# A minibinder against CysO-cysteine peptidase

The target was the bacterial CysO-cysteine peptidase: MVTIKREHWQALVDHARSEAPNECCGYMRLADGRVEEVFPAENIRRSPYGYELGFKDLMAANELEDQGFGVAIYHSHPRSPAEPSQTDINLANYPNWLQVIVSLADPERPVVRAFWINGGEVREEPLAIDDG

The starting design was an 82-residue minibinder: MSRRRYSLGELFAEVLAIYALGRRRATDRNVKAIARRLVELEGSREAFVAYLVSLGMSPPLAEEAYDVYMEMPEEHRRAALR

Modelled complex:
Amino acid sequence: MVTIKREHWQALVDHARSEAPNECCGYMRLADGRVEEVFPAENIRRSPYGYELGFKDLMAANELEDQGFGVAIYHSHPRSPAEPSQTDINLANYPNWLQVIVSLADPERPVVRAFWINGGEVREEPLAIDDG
Amino acid sequence: MSRRRYSLGELFAEVLAIYALGRRRATDRNVKAIARRLVELEGSREAFVAYLVSLGMSPPLAEEAYDVYMEMPEEHRRAALR
Repeated sequence: MVTIKREHWQALVDHARSEAPNECCGYMRLADGRVEEVFPAENIRRSPYGYELGFKDLMAANELEDQGFGVAIYHSHPRSPAEPSQTDINLANYPNWLQVIVSLADPERPVVRAFWINGGEVREEPLAIDDG
Repeated sequence: MSRRRYSLGELFAEVLAIYALGRRRATDRNVKAIARRLVELEGSREAFVAYLVSLGMSPPLAEEAYDVYMEMPEEHRRAALR
């Protein structure tokens, strides 16, 4: 199980809303199963149908892992559910990084879910808001 | 987690190897081979970017990667040849 503070959960949703109808993306630092910090990034695809982190952001995220932190990579689905698409599964190159998806399919009820994707296999990781 | 004493050029190559091959196949041998190839190609944006694209990187990402690579001091990039 991974925990996320309300403020960080809200930061993901706010980022997704600000970029809609394009997908947003970014990464997060994890420690002991907790989201500690959210790093919004630019989606260099600038597209509603996919996302891509820039290389500088990929290096920064890899550096967090090298320092011993967990890493999550997040993106938004402006119109589809918070479930990995087949494209998300096919392009998952980071099996050690948690994949977090923010769905705005219902704009009034944002949904945030987390998954491990490895070798085409998908496993949901429970994500709980830690209100303190 | 300690680094494996990689130079900056090798750290760049590690990110590329994970992106292209997956973490399991981003072995020390593969990372160092990629790092040496990047030094060989650094004199030509076109050749460097084409190599990255051949590894599956999108053209916009490959162009950015070249800019990031060339911002490193030369001695840090070329340490991979040692």

All structures and changes in binding were predicted by computation, and none was measured.

## The contacts of helix 4, helix 1 and the adjoining loop

The first design carried E64W in helix 4 of the binder, where Glu64 had rested against target Gly54 and Phe55 and hydrogen-bonded to the Phe55 backbone. It was predicted to be a far poorer binder than the starting design, which remained the incumbent, the best design so far. No reliable bound arrangement emerged. The indole was probably too bulky for a position so near the target's main chain.

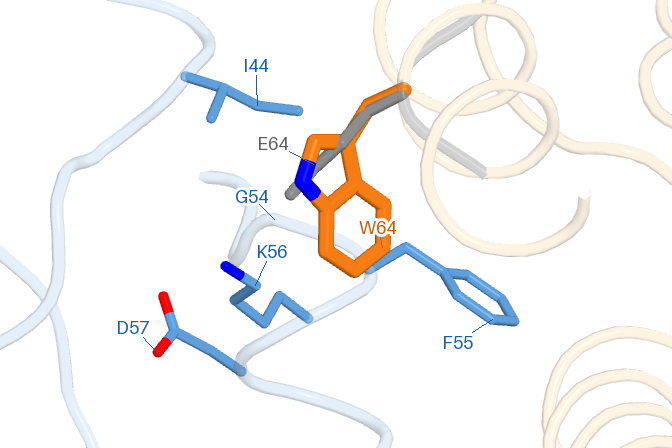
E64W laid onto the earlier design's pose, with the old side chain gray, the new one orange and target residues, including Gly54, Phe55 and Lys56, blue. These views use one predicted model apiece and draw its polar contacts as dashes; the description keeps to bonds found in a majority of the models.

Y19H replaced a helix 1 tyrosine that had only grazed target Glu52, Asn93 and Tyr94. This design was expected to bind more avidly than the incumbent, and the mutation was carried forward. His19 lay against target Leu58 and hydrogen-bonded to Tyr94, with a backbone hydrogen bond to Asn93 as well. The smaller ring, able to donate or accept a hydrogen bond, apparently suited this partly polar site.

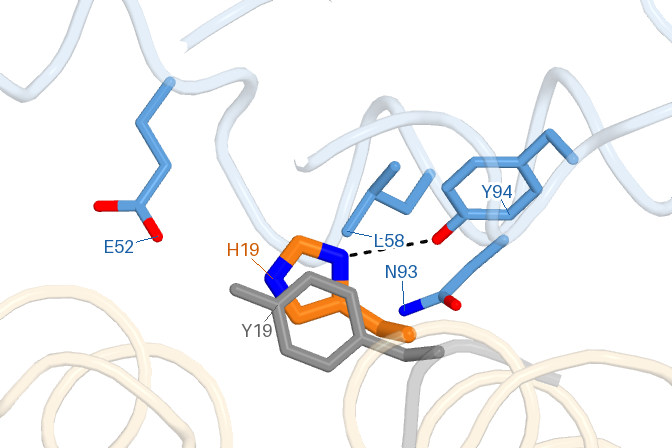
Y19H beside target Glu52, Leu58, Asn93 and Tyr94.

In the binder loop after helix 1, R23P removed an arginine that had formed a salt bridge with target Glu65. The variant roughly tied with the incumbent on predicted affinity and was set aside. Binder Pro23 and Ile18 both met target Asn93, binder Val68 reached target Phe55, and binder Glu14 no longer lay near the like charge of target Asp66. These changes may have offset the lost ion pair.

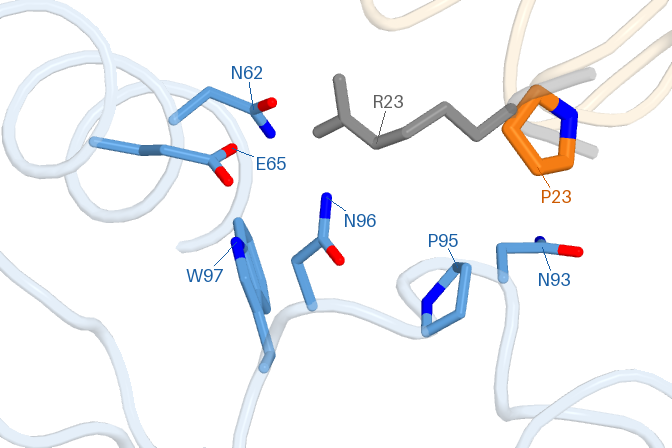
R23P with target residues including Asn62, Glu65 and Asn93.

## Around target Phe55

E64S shortened binder Glu64, which in the incumbent touched target Gly54 and Phe55 and hydrogen-bonded to the backbone of Phe55 and Lys56. The computed direction of binding was upward, and this design became the incumbent. Ser64 kept the bond to the Phe55 backbone, while binder Pro60 gained contact with target Ile44. Taken with the tryptophan result, this suggested that a small polar side chain let helix 4 settle more comfortably.

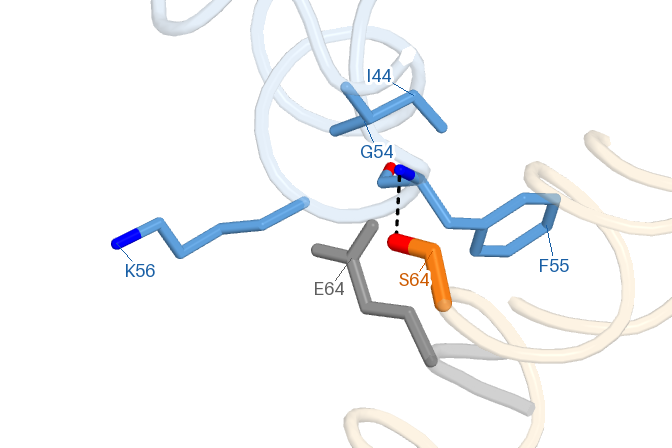
E64S beside target Ile44, Gly54, Phe55 and Lys56.

A65G removed the methyl group with which binder Ala65 had touched target Phe55. Binding was expected to decrease relative to the incumbent. Gly65 scarcely reached the ring, and binder Pro60 left target Ile44, although binder Glu14 and Arg23 gained hydrogen bonds to target Asn62. The likely costs were a lost nonpolar contact and the tendency of glycine to loosen a helix.

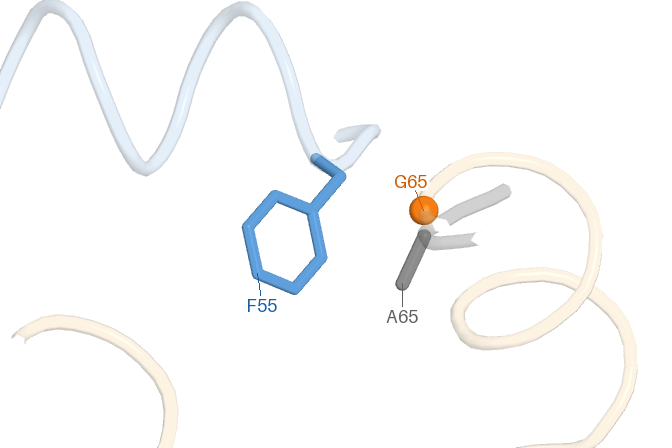
A65G beside target Phe55.

L61K altered the helix 4 leucine that had nestled among target Ile44, Glu52, Gly54, Phe55 and Leu58. The prediction was a much poorer binder than the incumbent. The complex could not be modelled with confidence, so the lysine's contacts were unknown. Burying a charge in this largely nonpolar site probably cost more in lost hydration than target Glu52 could repay.

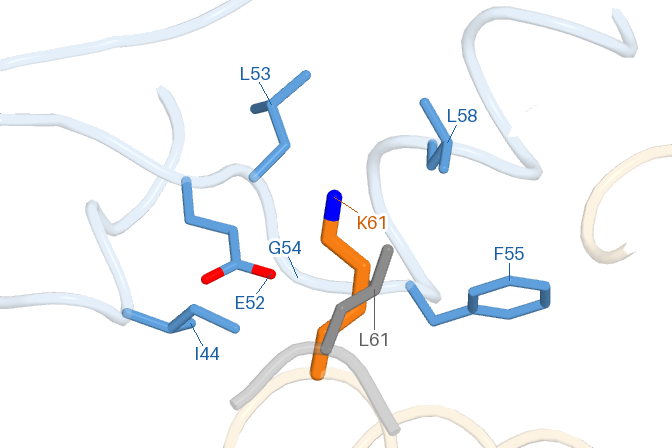
L61K among target Ile44, Glu52, Leu53, Gly54, Phe55 and Leu58.

On helix 1, L16F enlarged a leucine that had leaned on target Phe55. The design was predicted to bind less avidly than the incumbent. Phe16 touched the same residue, so the contacts did not explain the decline, though a rigid ring may have been harder to accommodate.

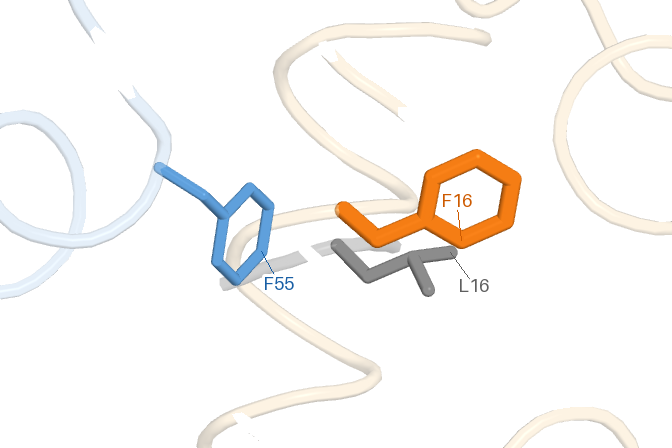
L16F beside target Phe55.

A65Y put a large aromatic side chain in place of the binder's Ala65 methyl, another neighbor of target Phe55. Against the incumbent, the variant lost heavily on predicted affinity. Tyr65 still met Phe55, but binder Leu16 and Met57 no longer did. The tyrosine seemed to crowd out the ring's other partners, whereas glycine had offered too little.

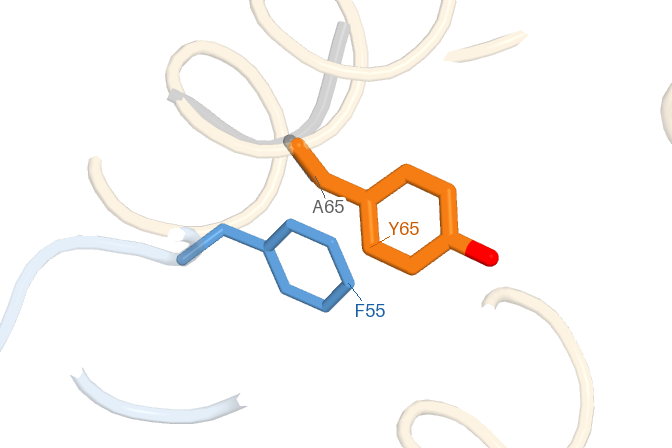
A65Y beside target Phe55.

The next design combined F12A and L61K. Binder Phe12 had covered target Phe55 and Met59 from helix 1, while binder Leu61 had occupied the site bounded by target Ile44, Phe55 and Leu58. Computed binding went sharply downward from the incumbent, and no dependable placement was found. Because L61K alone had already produced such a result, the cost of removing the Phe12 ring could not be separated.

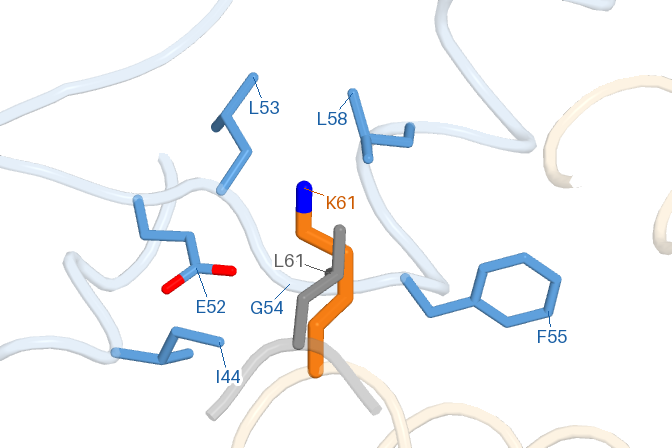
The L61K mutation of the pair, with target residues including Ile44, Phe55 and Leu58.

## Target Met59 and its neighbors

F12W enlarged the binder ring that had lain across target Phe55 and Met59. Binding was expected to stay about level with the incumbent, and phenylalanine was retained. Trp12 kept both partners, although binder Arg23 lost its salt bridge to target Glu65 and binder Met57 left target Phe55. The position appeared to tolerate a larger aromatic group without net benefit.

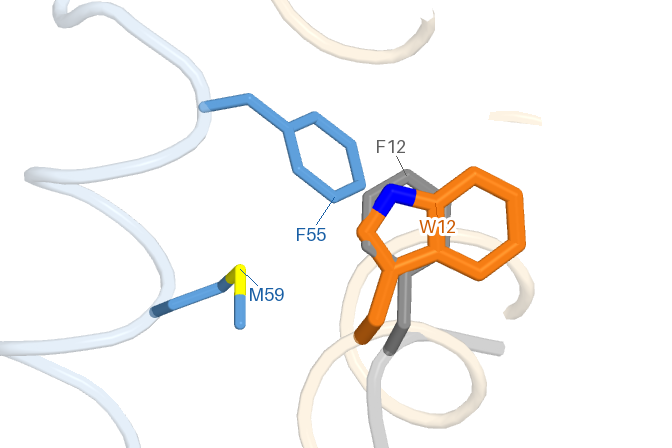
F12W beside target Phe55 and Met59.

L8K changed a helix 1 leucine that had made no lasting contact with the target. The design was predicted to be a better binder than the incumbent and took its place. Lys8 formed a salt bridge with target Glu63. Binder Leu11 reached target Asn62, binder Ile18 met target Asn93, and binder Arg23 traded its salt bridge for a hydrogen bond to the Asn93 backbone. Binder Val15 left target Leu58, and binder Glu14 was no longer near target Asp66. The gain plausibly came from giving an idle position a charge complementary to this acidic stretch.

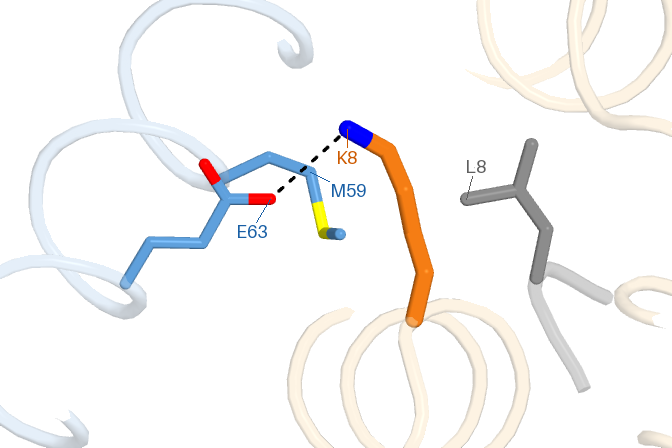
L8K beside target Met59 and Glu63.

F12L and A65M together altered two binder residues that had touched target Phe55, with Phe12 also touching target Met59. This design was expected to bind far less avidly than the incumbent. It yielded no trustworthy model of the complex. Losing an aromatic face could have mattered, as could crowding at position 65 like that inferred for tyrosine, but neither mutation was tested alone.

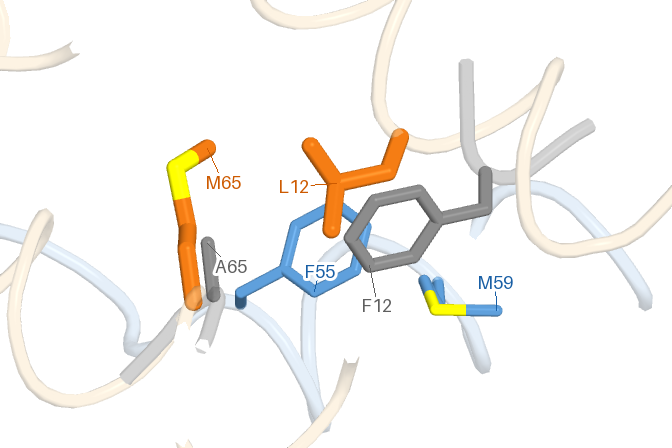
F12L and A65M beside target Phe55 and Met59.

L61M and V68M placed two methionines on helix 4. Binder Leu61 had contacted target Ile44, Glu52, Gly54, Phe55 and Leu58, and binder Val68 had contacted target Phe55 and Lys56. The variant lost to the incumbent by a wide margin on predicted affinity. Both methionines kept those partners, and Met68 added target Met59, but binder His19 gave up target Tyr94 for a hydrogen bond to Glu52. The longer side chains may have shifted the binder, though neither could be singled out.

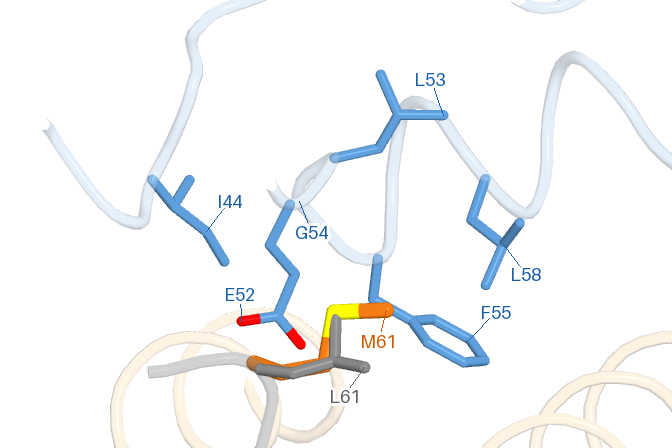
The L61M mutation of the pair, with target residues including Ile44, Glu52, Phe55 and Leu58.

## The binder loop and helix 1

R23P was tried again, now in a binder whose Arg23 hydrogen-bonded to the backbone of target Asn93 and touched Pro95. Computed binding showed no clear movement, and the incumbent stood. Pro23 rested against Asn93, apparently an even exchange for the arginine's contacts.

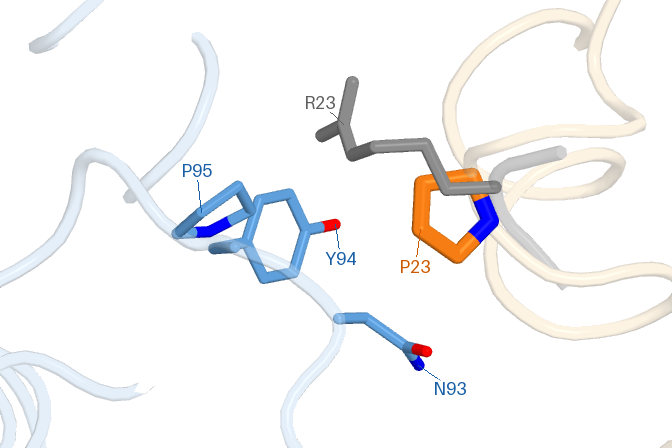
R23P beside target Asn93, Tyr94 and Pro95.

L16A was then paired with R23P, trimming the binder leucine next to target Phe55 and replacing the arginine next to target Asn93 and Pro95. Binding was expected to increase relative to the incumbent, and both mutations were carried forward. Ala16 still touched Phe55 and Pro23 met Asn93, while binder Ser64 lost a packing contact with Phe55. Since R23P alone had been neutral in the same incumbent, the gain pointed to L16A, at least in the presence of proline. Together with L16F, it suggested that less bulk at position 16 eased the fit around the target's ring.

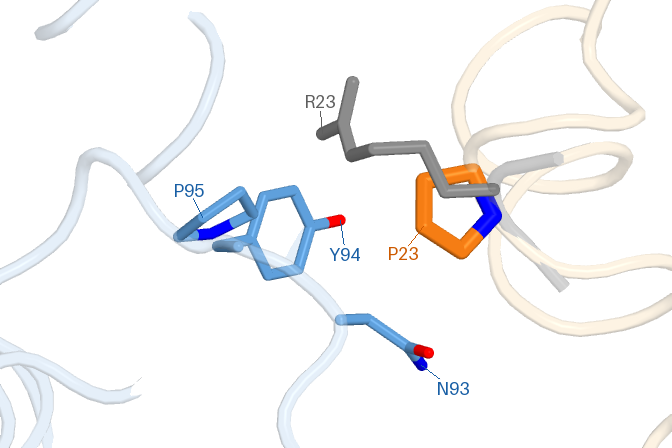
The R23P mutation of the pair, beside target Asn93, Tyr94 and Pro95.

## The nonpolar patch and its acidic edge

L61F introduced a ring where binder Leu61 had sat among target Ile44, Glu52, Gly54, Phe55 and Leu58. The design was predicted to be a poorer binder than the incumbent. Phe61 kept these neighbors and added target Leu53, and binder Ser64 gained a hydrogen bond to the backbone of target Lys56. However, binder His19 lost its contact with target Leu58 and its bond to Tyr94, and binder Val15 left target Met59. The ring seemed to fit at the expense of helix 1.

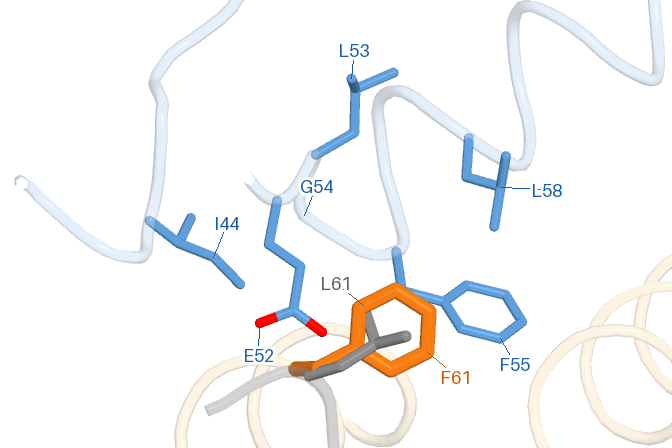
L61F among target Ile44, Glu52, Leu53, Gly54, Phe55 and Leu58.

L61A cut the same leucine, with the same target neighbors, back to a methyl group. This binder was expected to bind much less avidly than the incumbent. Ala61 only brushed target Ile44, Glu52 and Phe55, and binder His19 again exchanged target Tyr94 for Glu52. Alanine probably left the site underfilled, so nonpolar character seemed insufficient without the size and shape of leucine.

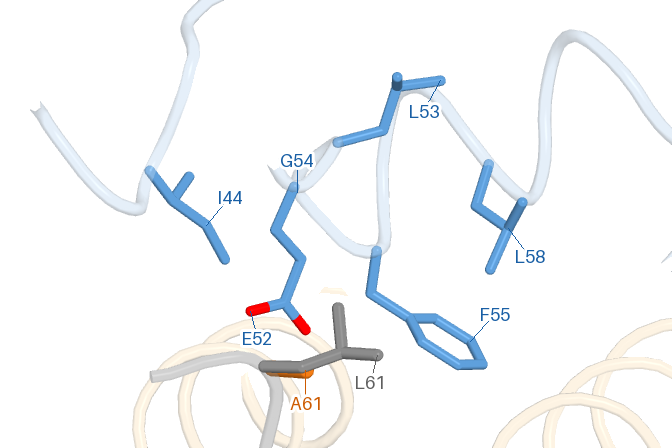
L61A among target Ile44, Glu52, Leu53, Gly54, Phe55 and Leu58.

L11R replaced a helix 1 leucine that had lain against target Met59, Asn62 and Glu63. The variant roughly tied with the incumbent on predicted affinity and was not kept. Arg11 formed a salt bridge with target Asp66 in place of that packing, and binder Val15 regained target Leu58. Unlike Lys8, this charge displaced existing contacts at its own position, which may explain the lack of net gain.

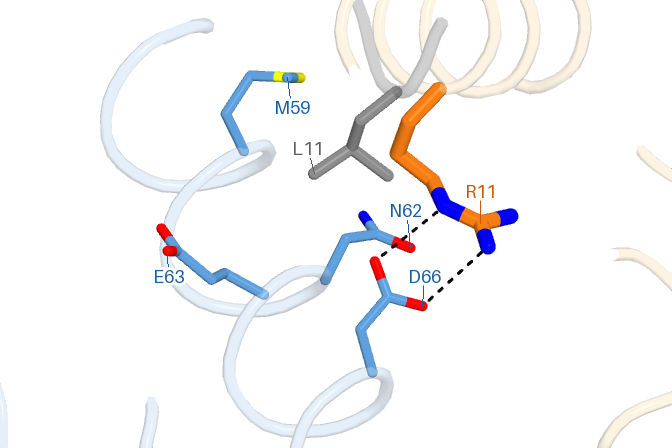
L11R beside target Met59, Asn62, Glu63 and Asp66.

## The interface as a whole

The best design overall carried L8K, L16A, Y19H, R23P and E64S. It was predicted to bind far better than the start, and its interface was modelled with confidence.

Its sequence was: MSRRRYSKGELFAEVAAIHALGPRRATDRNVKAIARRLVELEGSREAFVAYLVSLGMSPPLAESAYDVYMEMPEEHRRAALR

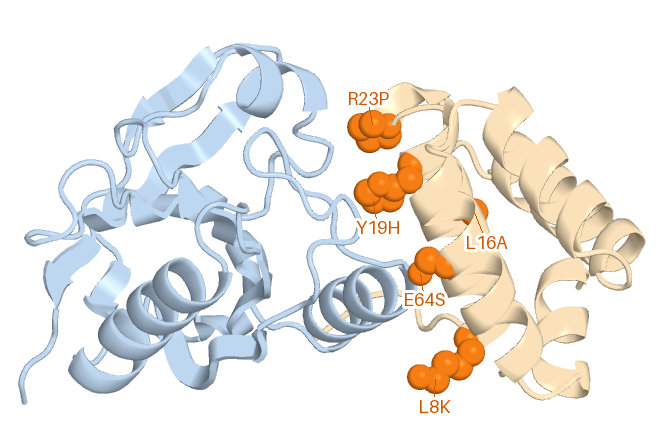
The final complex, with the target pale blue, the binder pale orange and the side chains that differ from the start as orange spheres.

The predictions favored a binder that fitted closely around target Phe55 and the neighboring Ile44, Leu58 and Met59. Binder Leu61 and Phe12 supplied large nonpolar surfaces, supported by Leu11, Val15 and Val68. Leucine was preferred at position 61, and either phenylalanine or tryptophan served at 12. Other binder positions near the ring did best when small, with alanine at 16 and 65 and a serine at 64 that bonded to the target's backbone.

At the edges, the predictions favored histidine at binder position 19, bonded to target Tyr94, and lysine at position 8, paired with target Glu63. Binder position 23 accepted arginine or proline, and position 11 leucine or arginine. The changes they disfavored were a charge, a ring or a much shorter side chain at 61, aromatic bulk at 16, 64 or 65, and glycine at 65.